# Designing a minibinder against a SiaC family phosphoprotein domain

A phenylalanine on one of the target's helices is the landmark of this site, with serines on one side and a spread of acidic residues on the other. The target is a SiaC family regulatory phosphoprotein domain-containing protein from Gammaproteobacteria, and the binder is a 71-residue helical miniprotein. Everything said here about binding comes from computed structures, and nothing has been measured.

Target sequence: MKFEKTQRTPLVELSPESCLIKGECYPENIAEWSGPVLESLKQTMVEADSEFKVDIELYYFNSSSAKFLFDFFEFLEGSSEEGKKIRINWRYRAEDDTMQEAGEDFQEDITACEFNLVIVEYPSEEQG

Starting binder: QNPTEEEQKELFRKAIKIGWSEMKRWRRENGGNGDERELRRKLRERLEELREEFPFFSEEAIDRFIERLLQ

Co-folded model of the target and the binder:
């Protein structure tokens, strides 16, 4: 399942093995965007084997999109407690102190899933 | 004086951490079903404490933050 990137919403790619979220997230109506995303994740998790990889690479999110992240992580922790082996990679650019610190805060509070902080580096002109 | 971009980013990070911590606690204690009034009250209490460090974080901005967070 794929949710295309828009100006205000990230790319989301889902398969029975993995979930990728990449981009910026500040839709005008978070419930309208995130509802279908969370429902697709739930359906995909039913089909997933014992292992599931989650890669999150956000460059910006607002307060309403933080609620999506809370619901997303709560679901992943619940799935892990039911027996799935879930590995979360919080990916952030080396210069992005805000996203690094957000990831550290989530990592401190998320205990049912493996939660890794992963620095990504891009040539500056390709990130522009 | 107006807040710097870095001050605004730091405020946002701290506000998000409060939001996450309180929402996770509230959901755990209420089984995901419950009166959000207590959550809103606790969020407001803790977010208003940030005003000591971030005086530009107005009451209206706190209200807007909570509404967006619980939307």

That landmark is target Phe70, which the starting binder meets with its first and third helices. Each mutant is built on the working design, meaning the best so far, and compared with it. All changes are to the binder.

## Mutant 1: R68H

Binder Arg68, in helix 3, rests against target Ser64. R68H brings no real change in predicted binding. Histidine keeps that contact and adds a hydrogen bond to target Ser63, apparently worth little. Arginine stays.

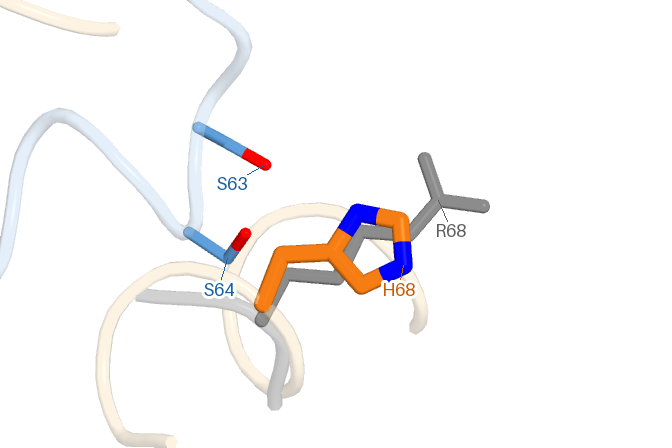
R68H beside target Ser63 and Ser64, with the old side chain gray, the new one orange and target residues blue. Throughout, dashed lines are the polar contacts of just the one model drawn; the discussion ignores those that don't recur across predictions.

## Mutant 2: L69H

Binder Leu69, also in helix 3, packs against target Phe70. Set against the working design, L69H is a weaker predicted binder and is dropped. No reliable bound structure emerges, but a polar imidazole probably suits this hydrophobic contact poorly.

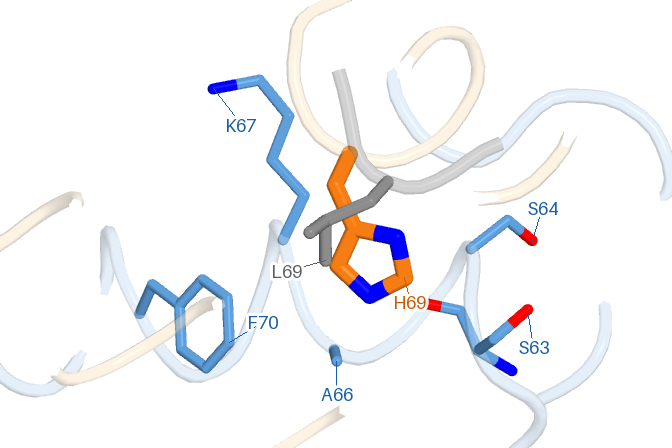
L69H with target Ser63, Ala66, Lys67 and Phe70.

## Mutant 3: K17R/W20S/R68K

Binder Lys17 forms salt bridges with target Asp105 and Glu108, and Arg68 touches target Ser64. Binder Trp20 lies against target Phe70, Phe106, Asp109 and Ile110, hydrogen-bonding to the aspartate.

Predicted affinity is far lower, with no dependable placement of the binder, so none of these changes is kept. Losing the large ring is the natural suspect, since both other swaps preserve charge, but this mutant cannot separate them.

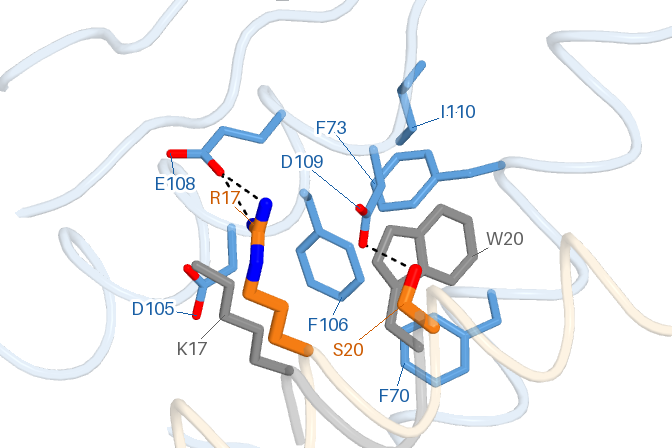
W20S and K17R with target Phe70, Asp105, Phe106, Glu108, Asp109 and Ile110.

## Mutant 4: L70F

Binder Leu70, in helix 3, only grazes target Lys67. The computed outcome of L70F is essentially unchanged binding. The new ring finds no lasting contact with the target, and leucine stays.

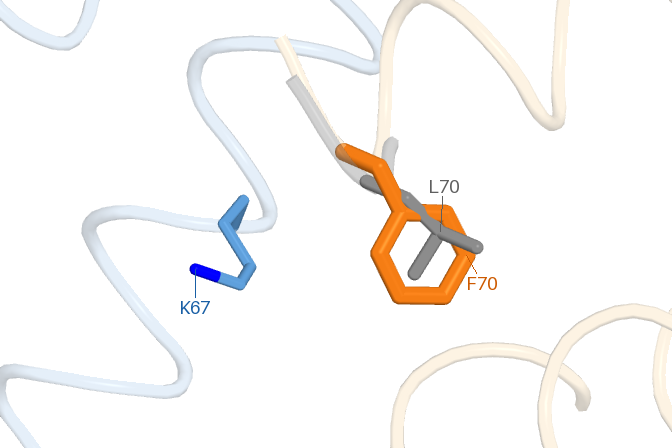
L70F near target Lys67.

## Mutant 5: L69I

Here binder Leu69, which leans on target Phe70, becomes its isomer. L69I is a stronger predicted binder and becomes the working design.

Isoleucine still meets Phe70. Binder Lys24 now packs on target Asp109, while Trp20 loses its hydrogen bond to that residue and Arg68 leaves target Ser64. These shifts don't clearly explain the gain; perhaps the position needs a hydrocarbon, and this shape fits better.

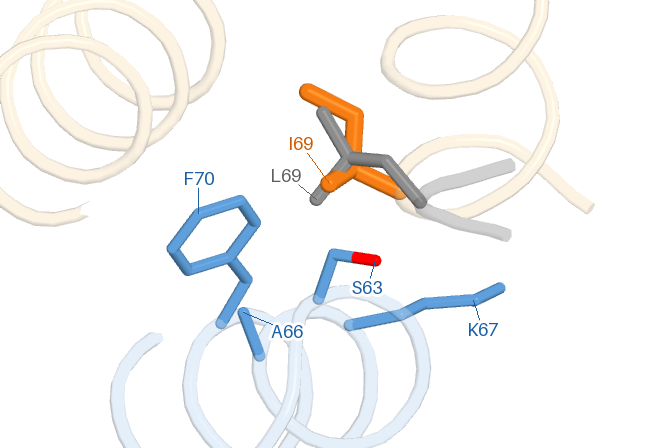
L69I with target Ser63, Ala66, Lys67 and Phe70.

## Mutant 6: M23Y

Binder Met23, in helix 1, also sits on target Phe70. With M23Y, modelled affinity is similar, so methionine stays.

Tyrosine reaches target Lys67 and Glu74 as well as Phe70, and hydrogen-bonds to Asp71. Among other shifts, however, binder Ile16 comes off Phe70 and binder Arg27 loses its salt bridge to target Glu74. The gains and losses may cancel.

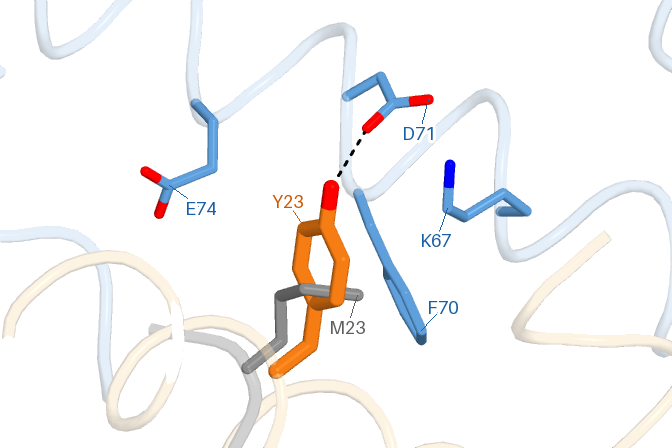
M23Y with target Lys67, Phe70, Asp71 and Glu74.

## Mutant 7: L70F

Binder Leu70, still just brushing target Lys67, becomes phenylalanine again, now alongside Ile69. The result is a loss of predicted binding, and the change is discarded. The ring again makes no stable target contact, so the interface doesn't explain the difference from mutant 4. The altered neighbour may matter.

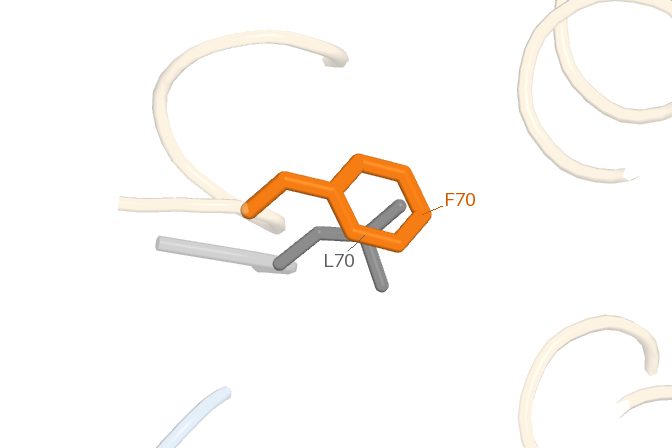
L70F, with no target residue close enough to draw.

## Mutant 8: F12I

Binder Phe12, in helix 1, covers target Phe61, Asn62 and Ser63. F12I is predicted to bind about as well as the working design and is not adopted. Isoleucine hardly reaches Ser63, and binder Arg68 loses its contact there, suggesting that this patch contributes less than its size implies.

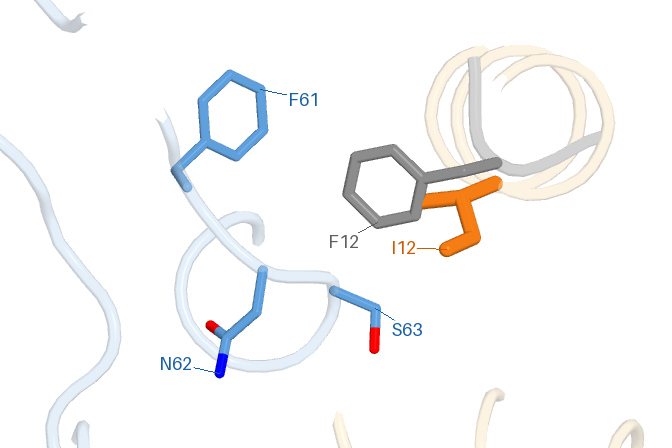
F12I with target Phe61, Asn62 and Ser63.

## Mutant 9: G19E

Binder Gly19, in helix 1, makes only glancing contact with target Phe70. Computed affinity for G19E is far lower, and glycine stays. The complex cannot be modelled with confidence. Glycine probably leaves room for the target's ring, where glutamate would force in both bulk and charge.

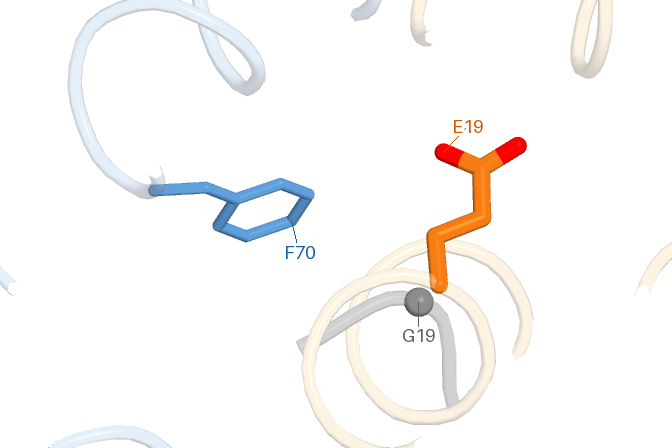
G19E beside target Phe70.

## Mutant 10: W20Y

Binder Trp20 now packs against target Phe70, Phe73, Phe106, Asp109 and Ile110. The outcome of W20Y is a predicted gain in binding, and it is carried forward. Tyrosine touches the same residues, so the contacts alone give no reason. A smaller aromatic may settle more comfortably while still filling space that serine would leave empty.

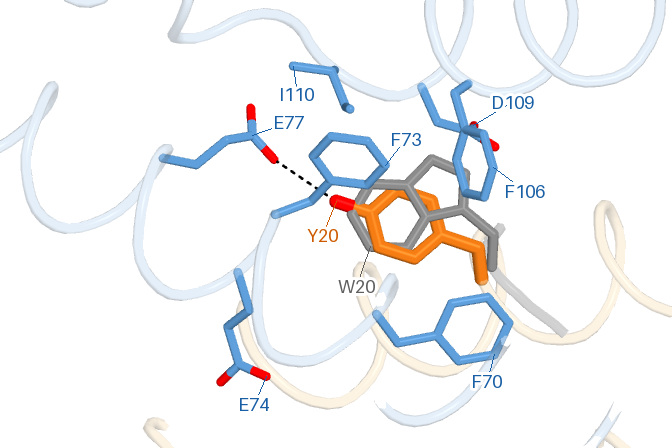
W20Y with target Phe70, Phe73, Glu77, Phe106, Asp109 and Ile110.

## Mutant 11: R68K

Binder Arg68 currently lies against target Ser63. R68K comes out as an equivalent binder in the predictions, so arginine stays. Lysine keeps the contact, and binder Arg28 picks up a salt bridge to target Glu81. As with histidine, the position seems tolerant.

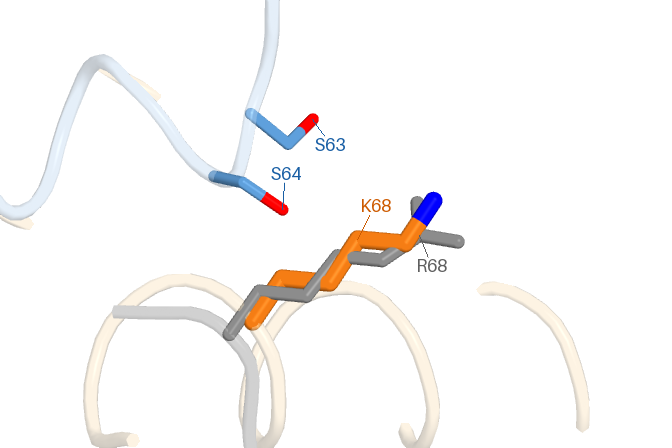
R68K beside target Ser63 and Ser64.

## Mutant 12: L70D

Binder Leu70, at the fringe of target Lys67, is given a negative charge. Predicted affinity is lower, and leucine is retained.

Aspartate forms no steady contact with the lysine, although binder Met23 now touches it and Arg28 pairs with target Glu81. Aspartate is a poor helix former, so the cost may lie within the binder, which could also explain why phenylalanine never helps here.

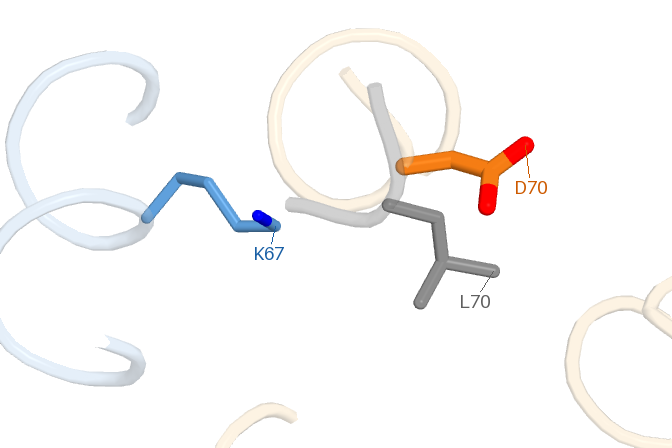
L70D near target Lys67.

## Mutant 13: I16V

Binder Ile16, in helix 1, presses on target Phe70. I16V yields a gain in computed binding and joins the working design.

Valine touches target Ala66 as well as Phe70, and binder Arg28 forms salt bridges with target Glu77 and Glu81. Trimming one methyl group may let the helix seat more closely.

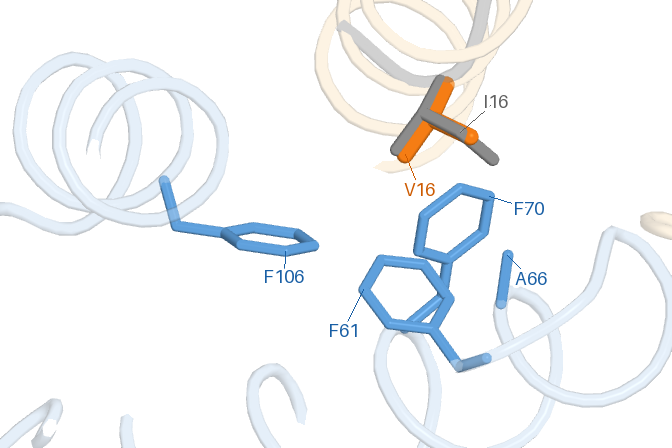
I16V with target Phe61, Ala66, Phe70 and Phe106.

## Mutant 14: K9E

Binder Lys9, early in helix 1, skims target Thr98. K9E is a weaker predicted binder and is set aside. Glutamate skims the same threonine, while binder Arg68 loses a hydrogen bond to target Ser63. Repulsion is a plausible cause, since this helix faces acidic target residues such as Glu101 and Asp105.

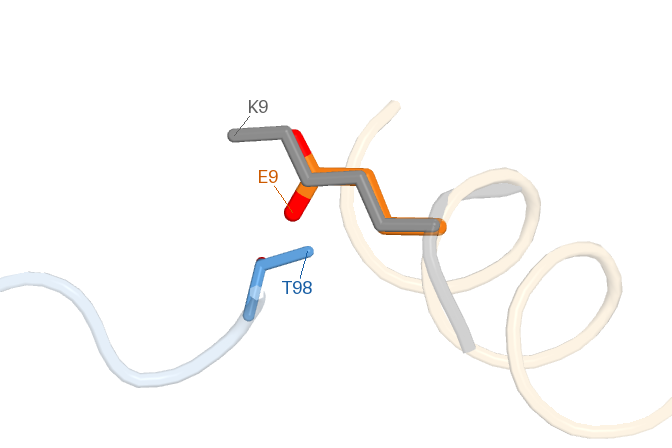
K9E near target Thr98.

## Mutant 15: R13Y/K24Y/L70F

Binder Arg13 forms salt bridges with target Glu101 and Asp105. Binder Lys24 touches target Glu74, pairs with Glu77 and hydrogen-bonds to the backbone of Asp109. Binder Leu70 grazes target Lys67.

Modelled affinity is far lower, no trustworthy complex is found, and the set is rejected. Removing positive charges from an acidic interface probably hurts, but L70F was already unfavorable in mutant 7, and the blame cannot be divided.

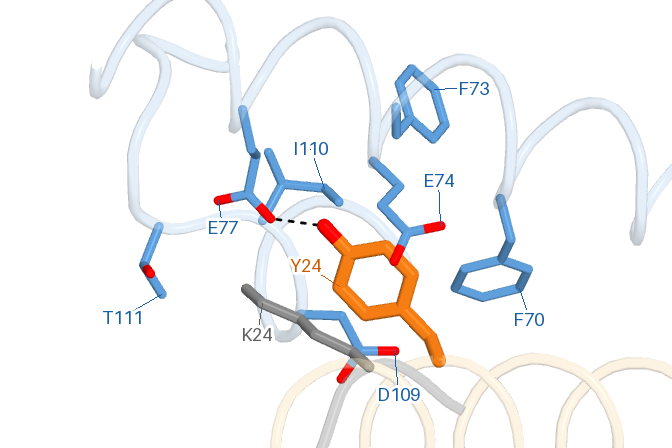
K24Y with target Phe70, Phe73, Glu74, Glu77, Asp109 and Ile110.

## Mutant 16: S21R

Binder Ser21, in helix 1, hydrogen-bonds to target Asp109. S21R makes no real difference to predicted binding, and serine stays for this round.

Arginine forms salt bridges with target Glu108 and Asp109, while binder Lys17 switches from Asp109 to Asp105. Binder Arg28 also gains target Glu74, and Arg68 loses its hydrogen bond to target Ser63. This looks mostly like an exchange of partners.

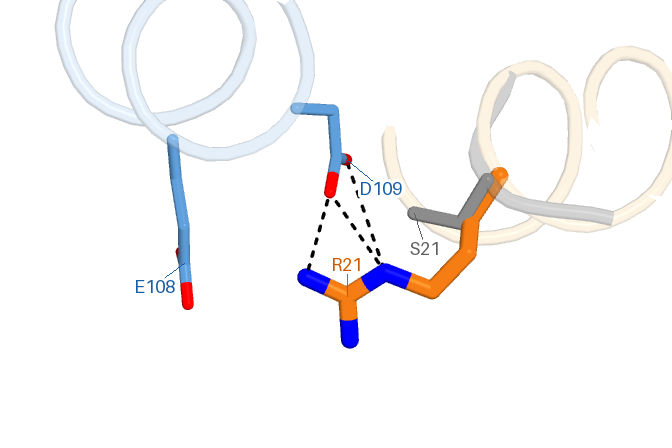
S21R with target Glu108 and Asp109.

## Mutant 17: R46K

Binder Arg46, in helix 2, has no consistent contact with the target. R46K is expected to bind as well as the working design and is not taken up. Lysine makes no steady contact either, as suits a conservative swap outside the interface.

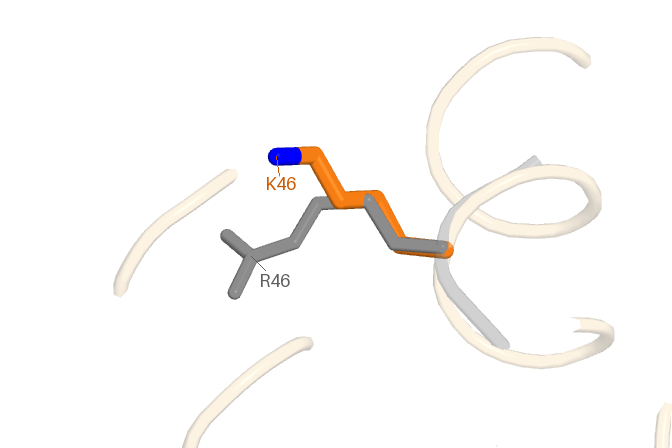
R46K, with no target residue near enough to show.

## Mutant 18: Q71G

Gln71, the binder's C-terminal residue, lightly touches target Ile30, Ser64 and Lys67. Predicted affinity for Q71G is similar, and glutamine remains. Glycine only grazes Lys67, so the terminal side chain seems dispensable.

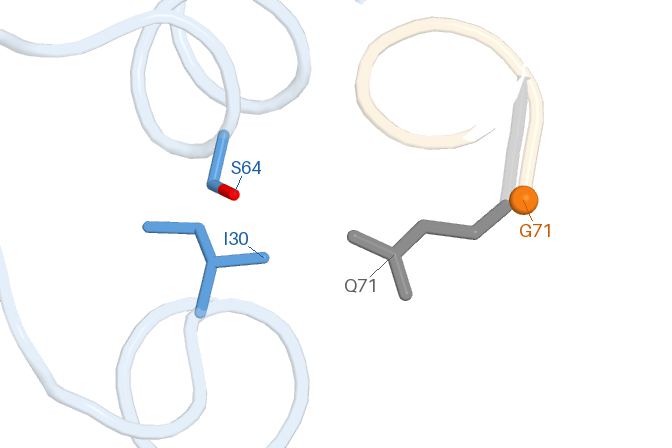
Q71G near target Ile30 and Ser64.

## Mutant 19: E6K/S21R/R68A

Binder Glu6, in helix 1, has no steady target contact. Binder Ser21 hydrogen-bonds to target Asp109, and binder Arg68 both touches and hydrogen-bonds to target Ser63. Together the changes give a predicted gain in binding, and all are kept.

Lys6 makes no steady contact, Arg21 pairs with target Glu108 and Asp109, and Ala68 nestles against target Ser63 and Ser64. Binder Lys17 again moves to target Asp105, and Arg28 lets go of target Glu77. A more positive helix 1 or a closer fit at the serines could be responsible. S21R alone was neutral and the others are not tested singly, so the credit goes to the combination.

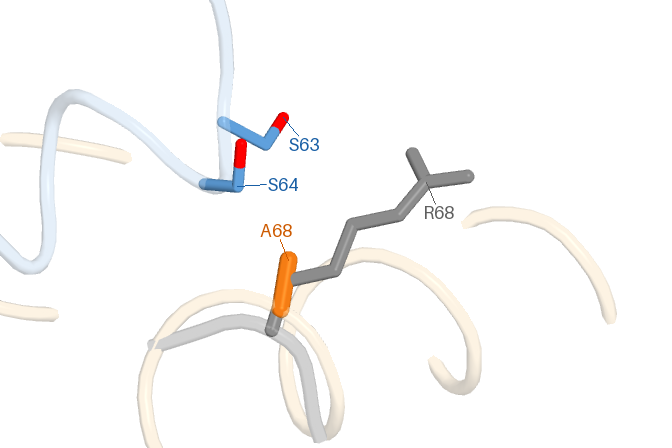
R68A beside target Ser63 and Ser64.

## The resulting design

The best design overall is mutant 19, which carries E6K/I16V/W20Y/S21R/R68A/L69I. It is predicted to bind far better than the starting binder, with a confidently modelled interface.

Final binder: QNPTEKEQKELFRKAVKIGYREMKRWRRENGGNGDERELRRKLRERLEELREEFPFFSEEAIDRFIEAILQ

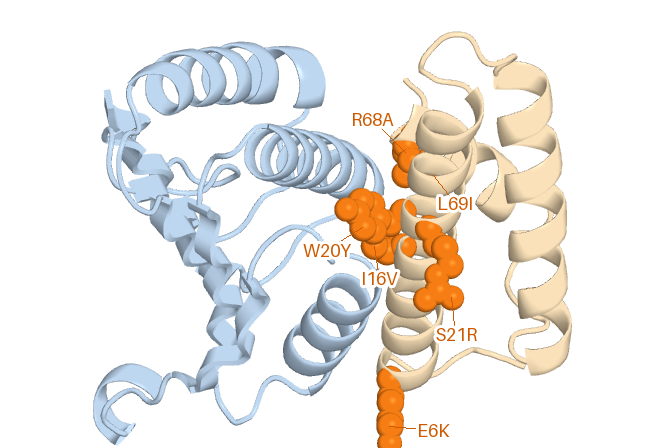
The whole final complex, with the target pale blue, the binder pale orange and side chains that differ from the start as orange spheres.

## What this target wants

The predictions favor a close hydrophobic fit around target Phe70, supplied by binder Val16, Tyr20, Met23 and Ile69. Position 20 favors an aromatic, tyrosine over tryptophan; in the final model it also packs against target Phe73, Phe106 and Ile110 and hydrogen-bonds to Glu77. Positions 16 and 69 favor valine and isoleucine respectively, and Gly19 is best left small.

Around that core, the models favor positive side chains along helix 1. Binder Arg13 pairs with target Glu101 and Asp105, Lys17 with Asp105 and Glu108, Arg21 with Glu108 and Asp109, Lys24 with Glu77, and Arg27 with Asp71. Binder positions 12, 68 and 71, toward the target's serines, appear more forgiving.

The predictions argue against histidine at binder position 69, glutamate at 9 or 19, and aspartate or phenylalanine at 70. Combinations that remove the aromatic at 20, or the charges at 13 and 24, fare especially badly. Extra contacts alone are no guarantee, since M23Y and S21R each add some without improving predicted binding.